The starting design was a 78-residue minibinder with three helices, modelled against an SCP2 sterol-binding domain-containing protein from Baekduia.

Target sequence: MQLDFDGVCRFLEEHLGHQVFAATQDGGAEGGNTCLSVQGTLARAEGDITLVDPRPGRIEAFTVAGASTLVLLEGDFSGAVLGAMGEGLPTMVQATFRDLLVVVGALPAPAP

Starting binder: SEEELIFALPMVIAALRFFIGNPGMPPGMVRAFLEYVEKVVEEVRKVPYEERSRRLKNLVDEFYELRREFLRVHFGIN

Folding the sequences together gives this model.
Amino acid sequence: MQLDFDGVCRFLEEHLGHQVFAATQDGGAEGGNTCLSVQGTLARAEGDITLVDPRPGRIEAFTVAGASTLVLLEGDFSGAVLGAMGEGLPTMVQATFRDLLVVVGALPAPAP
Amino acid sequence: SEEELIFALPMVIAALRFFIGNPGMPPGMVRAFLEYVEKVVEEVRKVPYEERSRRLKNLVDEFYELRREFLRVHFGIN
């Protein structure tokens, strides 16, 4: 299922407080290397984010494990898909920001 | 198809890294993920090596490497 930028943000907002895993990957034609892999509780990032190189569009930021920050730039966004691997498995989104693939998998609610 | 694999493999690779880093995940979830991983193997085998793009070759190489580690961590298979 394809998502726009709002859809990606809504997916993340719906999983605030959940355990997630996030990875980034070079999405170029000769890429494939994972650049970042982190897991932990998803939350909204606090504070202002200032870019050295201004971008058109919105900036949304989320933290994983209270430390790693995912900064989502609408101006770099080119598409996303929502994927499910099956019942009982994490729901995942894969989003493209220029040549960067951002993958986030959400585990079920943090309840017992 | 190659296009379907190129879209799916980044997600599977991310999930493999997650499971490798979490040897204590619930056994039912681990088994469900193994079933999905093996379905991906079947789809990879449908694309002959000579027909794979550089992008797909790189993804498949990483996928098999991580699958081997996943099997070692959760099932004791070398």

Helix 1 lay across the target's strands, with binder residues P10, M11, A14, A15 and F18 against a largely hydrophobic surface that included target F21, M92, L101 and V103. Helix 2 leaned on the target loop bearing M85 and L89, while helix 3 made mostly polar contacts along the glycine-rich stretch from target D26 to T34.

All the complexes here were computed models, and every binding outcome is a prediction drawn from them, not a measurement. Each trial mutated the parent, meaning the best binder up to that point. Residues belong to the binder unless identified as the target's.

## Trial 1: A14R+E62R

A14 in helix 1 sat against target F21 and V103, and E62 in helix 3 hydrogen-bonded to target T34. With both changed to arginine, predicted binding deteriorated sharply relative to the parent. The variant could not be placed reliably on the target. A long, charged side chain probably did not fit the alanine's hydrophobic site, although losing E62 may also have mattered.

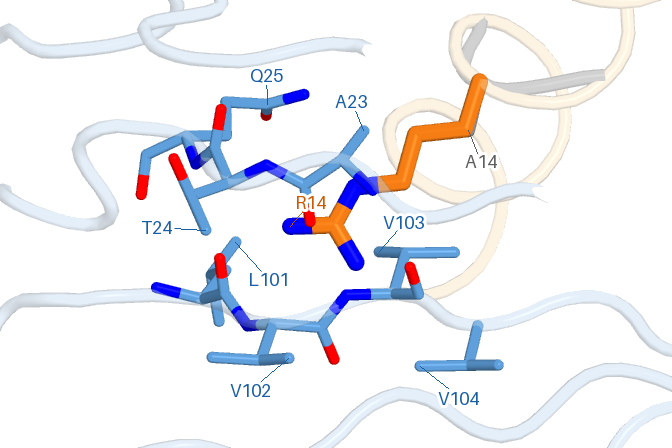
A14R laid onto the parent's pose near target A23, Q25, L101 and V103, with the old side chain gray, the new one orange and target residues blue. Throughout, dashed lines are the polar contacts of just the one model drawn; only those that persist from model to model count as bonds in the text.

## Trial 2: A15I+N22Y

A15 nestled among target F21, M85 and M92, while N22, in the loop after helix 1, hydrogen-bonded to target Q39. The pair made the predicted interaction far weaker, and no convincing binding mode emerged. I suspect that branched isoleucine crowded a space suited to a methyl group, but the tyrosine's effect cannot be separated out.

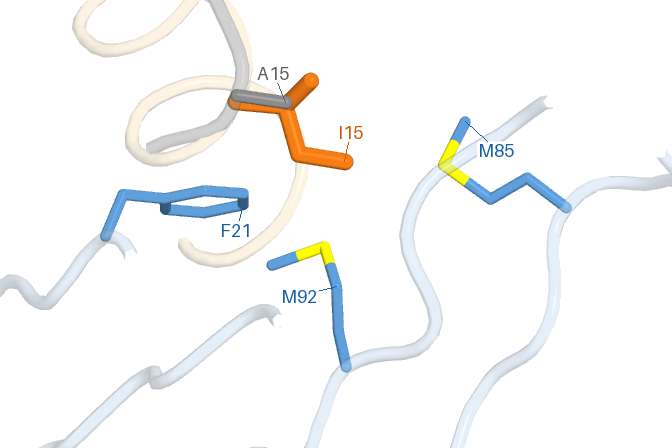
A15I with target F21, M85 and M92.

## Trial 3: I6L+K39R

Neither I6 in helix 1 nor K39 in helix 2 had a lasting contact with the target. The I6L+K39R variant was predicted to be a stronger binder and became the parent. L6 now grazed target Q94, and R39 grazed target M85. Such marginal contacts do little to explain the gain, and neither mutation can be credited alone.

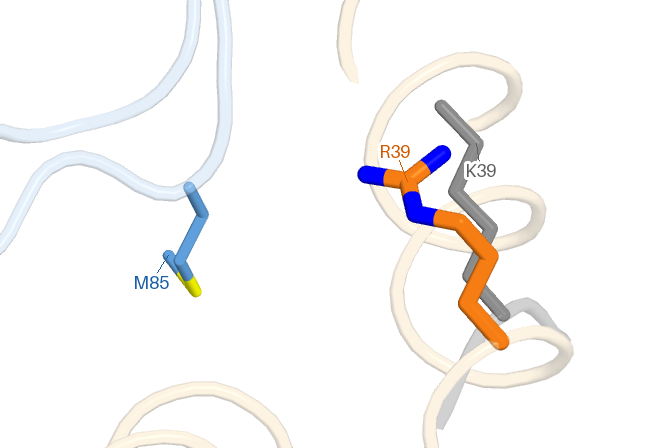
K39R beside target M85.

## Trial 4: M29V+R39E

In helix 2, M29 brushed target G88 and L89, and R39 just reached target M85. Predicted binding deteriorated with these mutations, so the parent was kept. V29 retained the same light contacts, whereas E39 made none consistently. The shorter, branched valine or the reversed charge could have been responsible, but the contacts do not settle it.

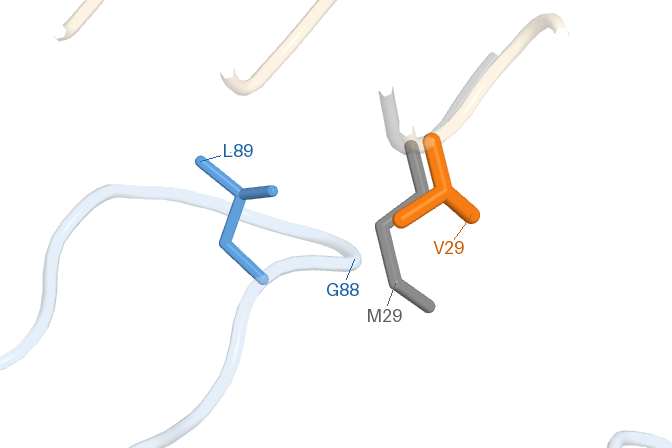
M29V beside target G88 and L89.

## Trial 5: A14L+R54E

A14 faced target F21 and V103, and R54 in helix 3 rested on target E30. Together the mutations made the computed interaction much weaker, leaving no dependable pose. Leucine, like arginine earlier, may have been too large for position 14 despite being hydrophobic. A glutamate next to target E30 could also have been repelled.

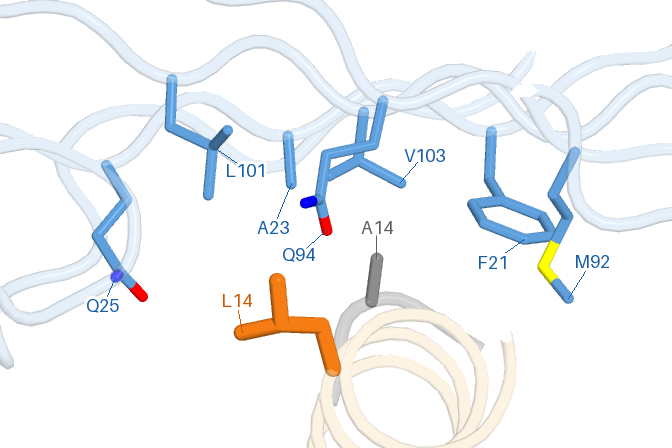
A14L among target F21, A23, M92, L101 and V103.

## Trial 6: R54N

Here R54, with its contact to target E30, was changed alone. The variant was about equal to the parent in predicted binding and was not carried forward. N54 still lay against target E30 and added a hydrogen bond to it. A positive charge therefore seemed unnecessary here when a neutral polar side chain could engage the same partner.

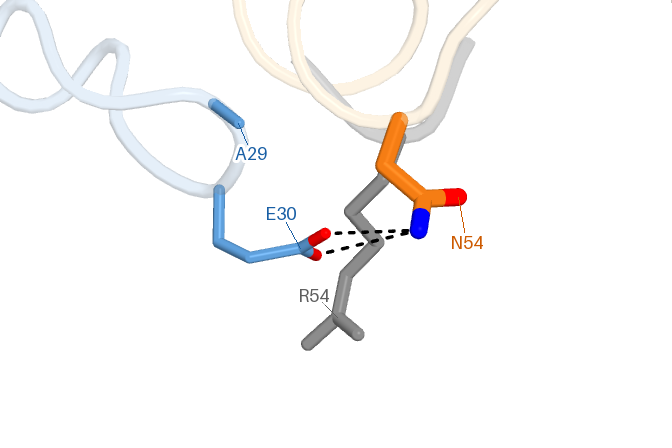
R54N with target A29 and E30.

## Trial 7: N22L+L59M

N22 hydrogen-bonded to target Q39, and L59 in helix 3 covered target G32. Predicted binding stayed essentially unchanged, and the parent stood. L22 lost contact with the target, while M59 remained on target G32. Elsewhere, F19 gained packing with target P90, but the hydrogen bonds from R17 to target T34 and from R55 to target D26 disappeared. The N22 bond looked dispensable, though gains and losses may have cancelled.

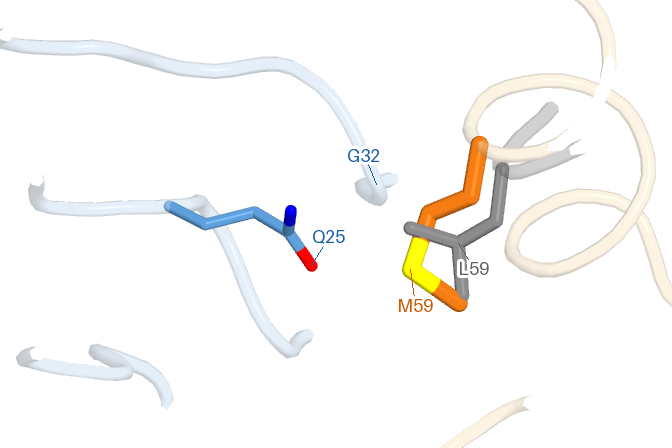
L59M with target Q25 and G32.

## Trial 8: F33L+N58E

F33 in helix 2 pressed against target M85, and N58 in helix 3 hydrogen-bonded to the backbone of target E30 and G31. These mutations made the modelled interaction far weaker. L33 only skimmed target L89, E58 only skimmed target E30 to G32, and neighbouring R54 and R55 lost loop contacts too. Glutamate lacks asparagine's hydrogen-bond donor and leucine offers less surface than phenylalanine, so both helices may have loosened.

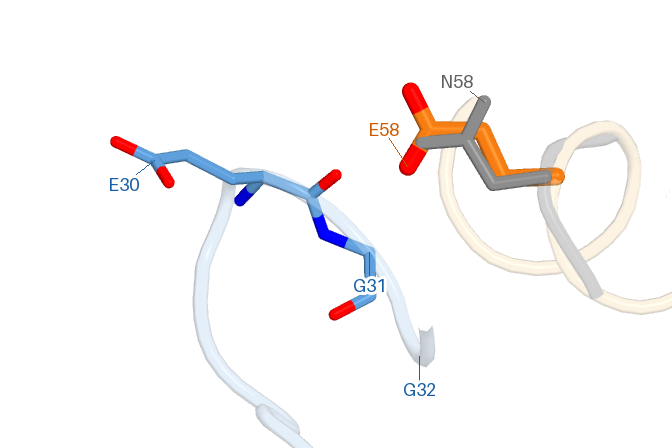
N58E beside target E30, G31 and G32.

## Trial 9: R54Y+R55E

R54 touched target E30, while R55 lay along target G27 and A29 and bonded to the backbone of target D26 and A29. The variant was predicted to be a much weaker binder than the parent, with no well-defined placement. Since position 54 had tolerated asparagine, I would suspect the glutamate near acidic target D26 and E30, although a bulky tyrosine might carry its own cost.

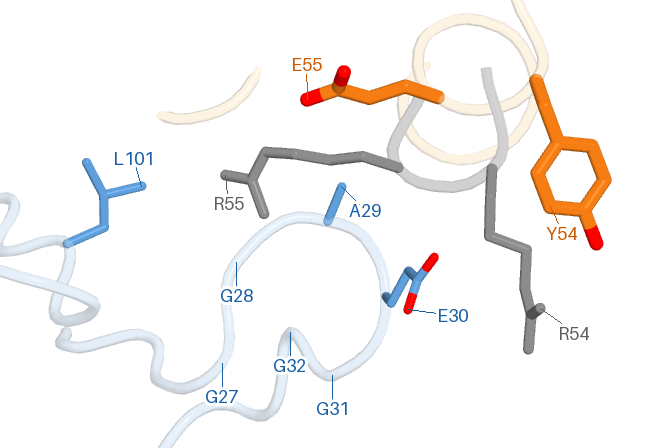
R55E and R54Y along the target loop from G27 to G32.

## Trial 10: F7A+R54P

F7 in helix 1 hydrogen-bonded through its backbone to target Q94, and R54 lay against target E30. Predicted binding fell steeply, and the binder's position became uncertain. Alanine could in principle keep a backbone bond, so likelier causes were the missing aromatic ring, a proline distorting helix 3, or both.

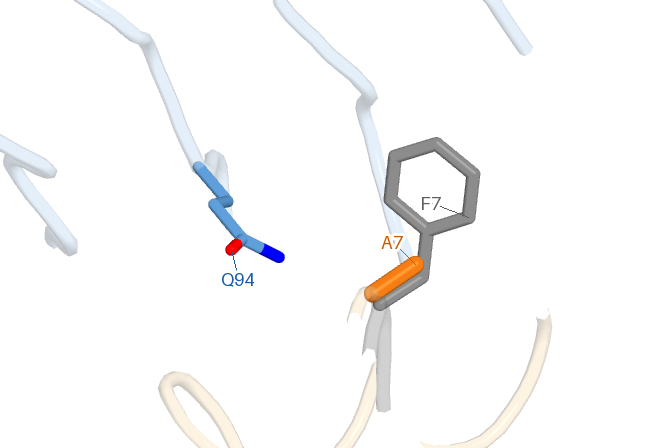
F7A laid onto the parent's pose beside target Q94.

## Trial 11: R39V

R39 had only a glancing contact with target M85. Valine made the predicted interaction neither appreciably stronger nor weaker, and the parent kept its arginine. V39 had no persistent target partner, suggesting that the arginine's contact contributed little. The gain in trial 3 may thus have come from L6 or from removing the lysine.

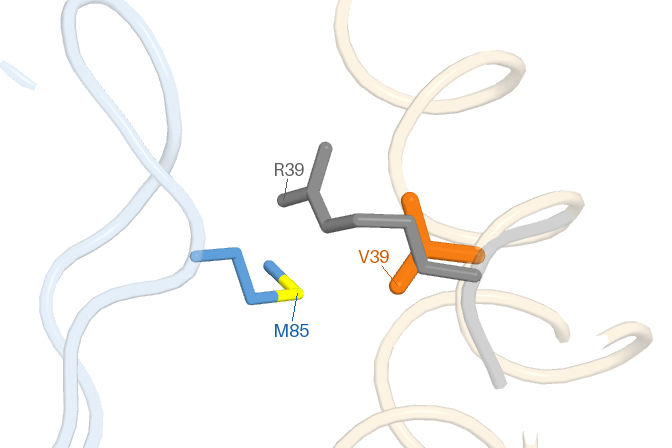
R39V near target M85.

## Trial 12: F18S+N58T

F18 in helix 1 packed against target F21, Q39 and L107, and N58 held the backbone of target E30 and G31. This variant was computed to be a far weaker binder, and no trustworthy complex resulted. Serine presumably left the ring's hydrophobic site unfilled, while threonine may have been too short to reach the loop. Either could account for the drop.

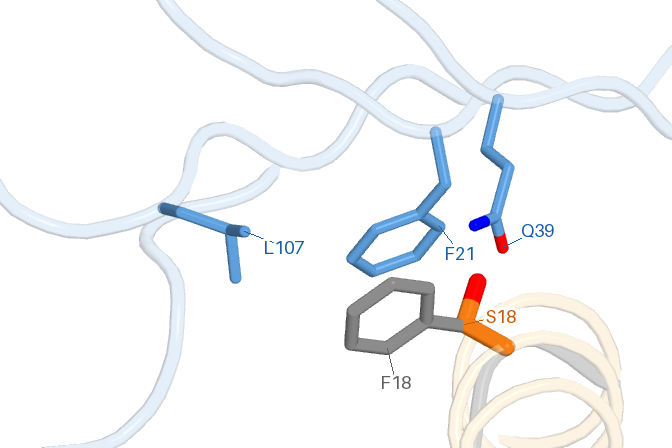
F18S laid onto the parent's pose with target F21, Q39 and L107.

## Trial 13: R17K+R55Y

R17 in helix 1 both lay against and hydrogen-bonded to target T34, while R55 engaged target D26, G27 and A29. Relative to the parent, predicted binding declined. K17 kept the hydrogen bond but not the packing. Y55 moved onto target G31 and G32 without the arginine's hydrogen bonds, and N58 lost its bond to target E30. A looser polar hold on the loop is a plausible cause.

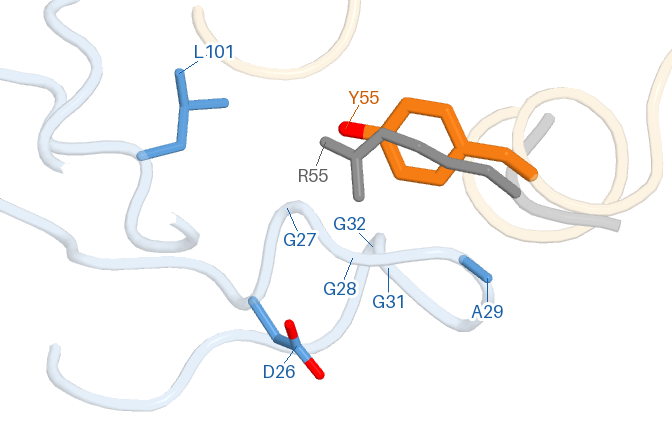
R55Y with target D26, G27, A29, G31 and G32.

## Trial 14: R17H

R17, the partner of target T34, was now mutated alone. Histidine made the predicted interaction stronger, and this variant became the parent. H17 gave up the hydrogen bond and packed against target T34 and S37, while M29 gained contact with target L107. A compact ring apparently suited this spot better than a long, flexible cation.

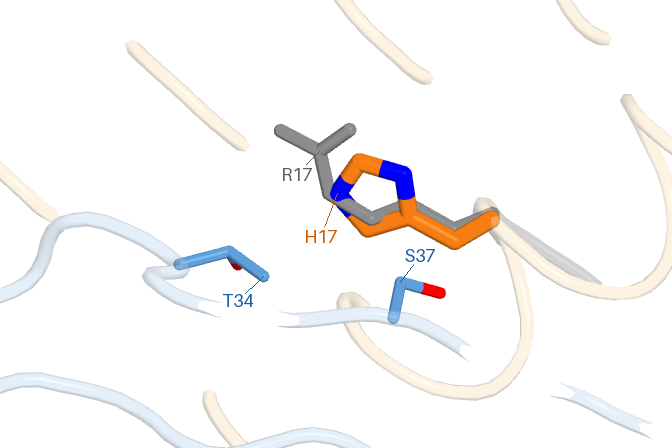
R17H with target T34 and S37.

## Trial 15: F7L+P10W

In this parent, F7 rested on target V81 and bonded through its backbone to target Q94. P10 sat against target Q94 and L101, with a backbone bond to target Q25. The variant was predicted to bind far more weakly. L7 kept only the backbone bond, W10 kept only target L101, and R55 lost several loop contacts while gaining a bond to target G27. Tryptophan's bulk may have shifted the binder, compounded by the lost F7 packing.

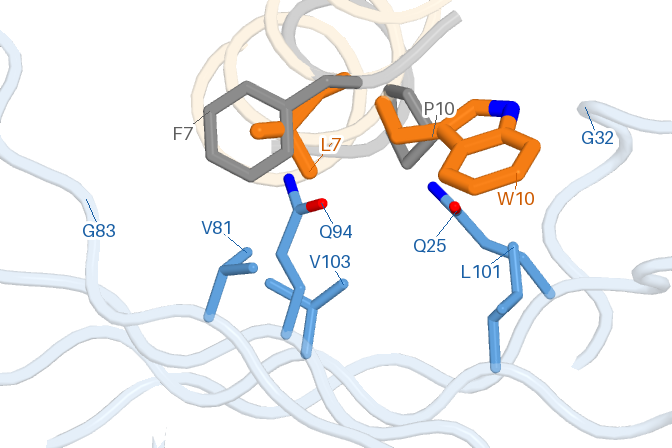
P10W and F7L with target Q25, V81, Q94 and L101.

## Trial 16: I13A+F19H

Both helix 1 residues were peripheral, with I13 brushing target Q25 and T34, and F19 brushing target L89. Predicted binding deteriorated severely. A13 kept its faint contacts and H19 had no stable ones. Although Y36 gained target L89, both A15 and F33 came away from target M85. The original hydrophobic side chains may have helped position the residues that form the interface.

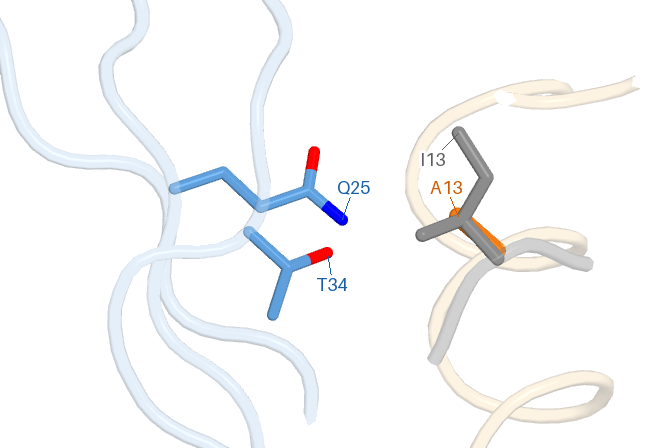
I13A near target Q25 and T34.

## Trial 17: G21A+L59N

G21, at the end of helix 1, lightly touched target Q39, and L59 lay on target G32. The pair strengthened the predicted interaction and was carried forward. N59 hydrogen-bonded to target Q25 and, through both side chain and backbone, to the backbone of target G32. R55 gained a bond to target G27, while H17 lost target T34 and M29 lost target L107. The new polar network is an attractive explanation, but A21, though still only grazing target Q39, may have helped by stabilising its helix.

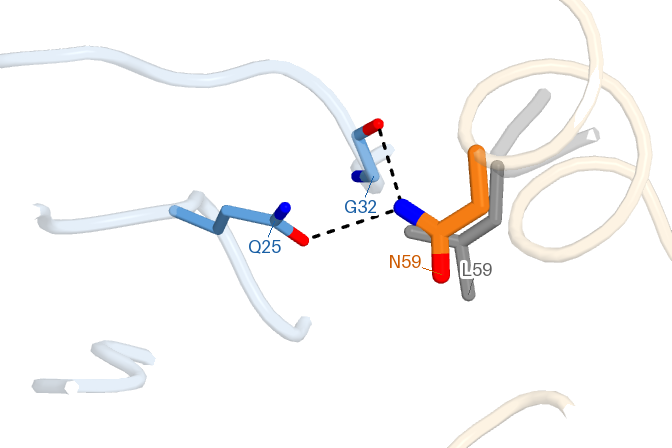
L59N with target Q25 and G32.

## Trial 18: P10D+R55L

P10 fitted against target Q25, Q94 and L101, and R55 ran along the target loop, bonding to the backbone of target G27 and A29. The variant was predicted to be a far weaker binder than the parent and had no settled pose. Aspartate probably brought an unwelcome charge beside target L101, while leucine could not supply arginine's side-chain hydrogen bond.

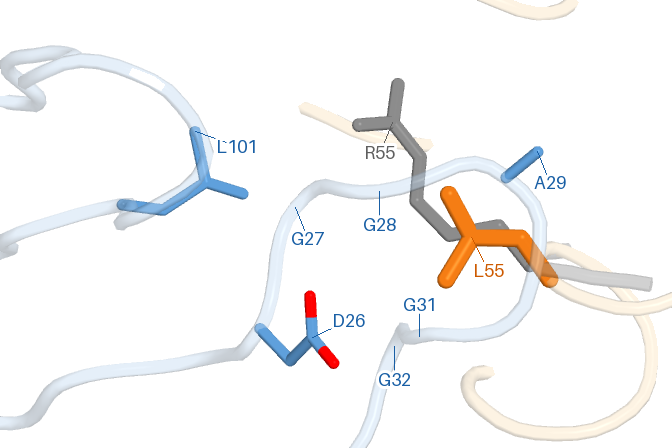
R55L laid onto the parent's pose near target G27, A29, G31 and G32.

## What the target wants

The best design came from trial 17 and carried I6L+R17H+G21A+K39R+L59N. It was predicted to bind far better than the starting design, with a confidently modelled interface.

Final binder: SEEELLFALPMVIAALHFFIANPGMPPGMVRAFLEYVERVVEEVRKVPYEERSRRLKNNVDEFYELRREFLRVHFGIN

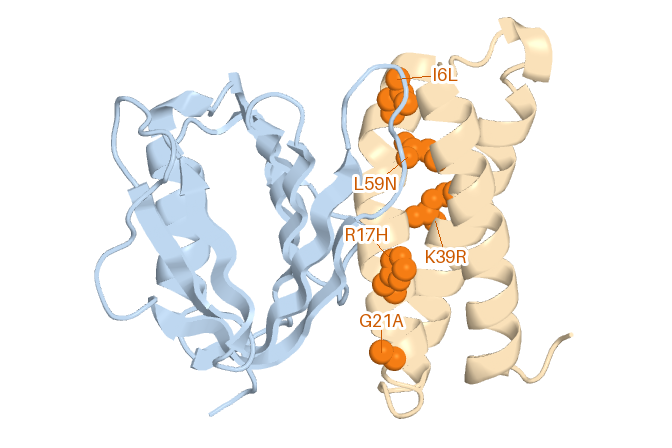
The final complex, with the target pale blue, the binder pale orange and side chains that differ from the start as orange spheres.

The predictions favor a closely fitting helix 1 on the target's strands, with small residues at P10, A14 and A15 flanked by larger hydrophobic ones at F7, M11 and F18. At position 17, beside target S37, they prefer histidine to arginine, the only gain traced to a single mutation. In helix 2, the best model kept aromatic F33 and Y36 on target M85.

Along the target's glycine-rich loop, the predictions favor hydrogen-bonding side chains: arginine at 55 and asparagine at 58 and 59, with E62 meeting target T34. There was more latitude at the edges, where position 39 accepted valine and position 54 accepted asparagine.

The changes to avoid appear to be added bulk at 10, 14 or 15, acidic residues at 10, 54, 55 or 58, proline in helix 3, and loss of hydrophobic bulk at 7, 18 and 33, or even at peripheral 13 and 19. All of these warnings come from paired mutations, so the blame on any one position remains an inference.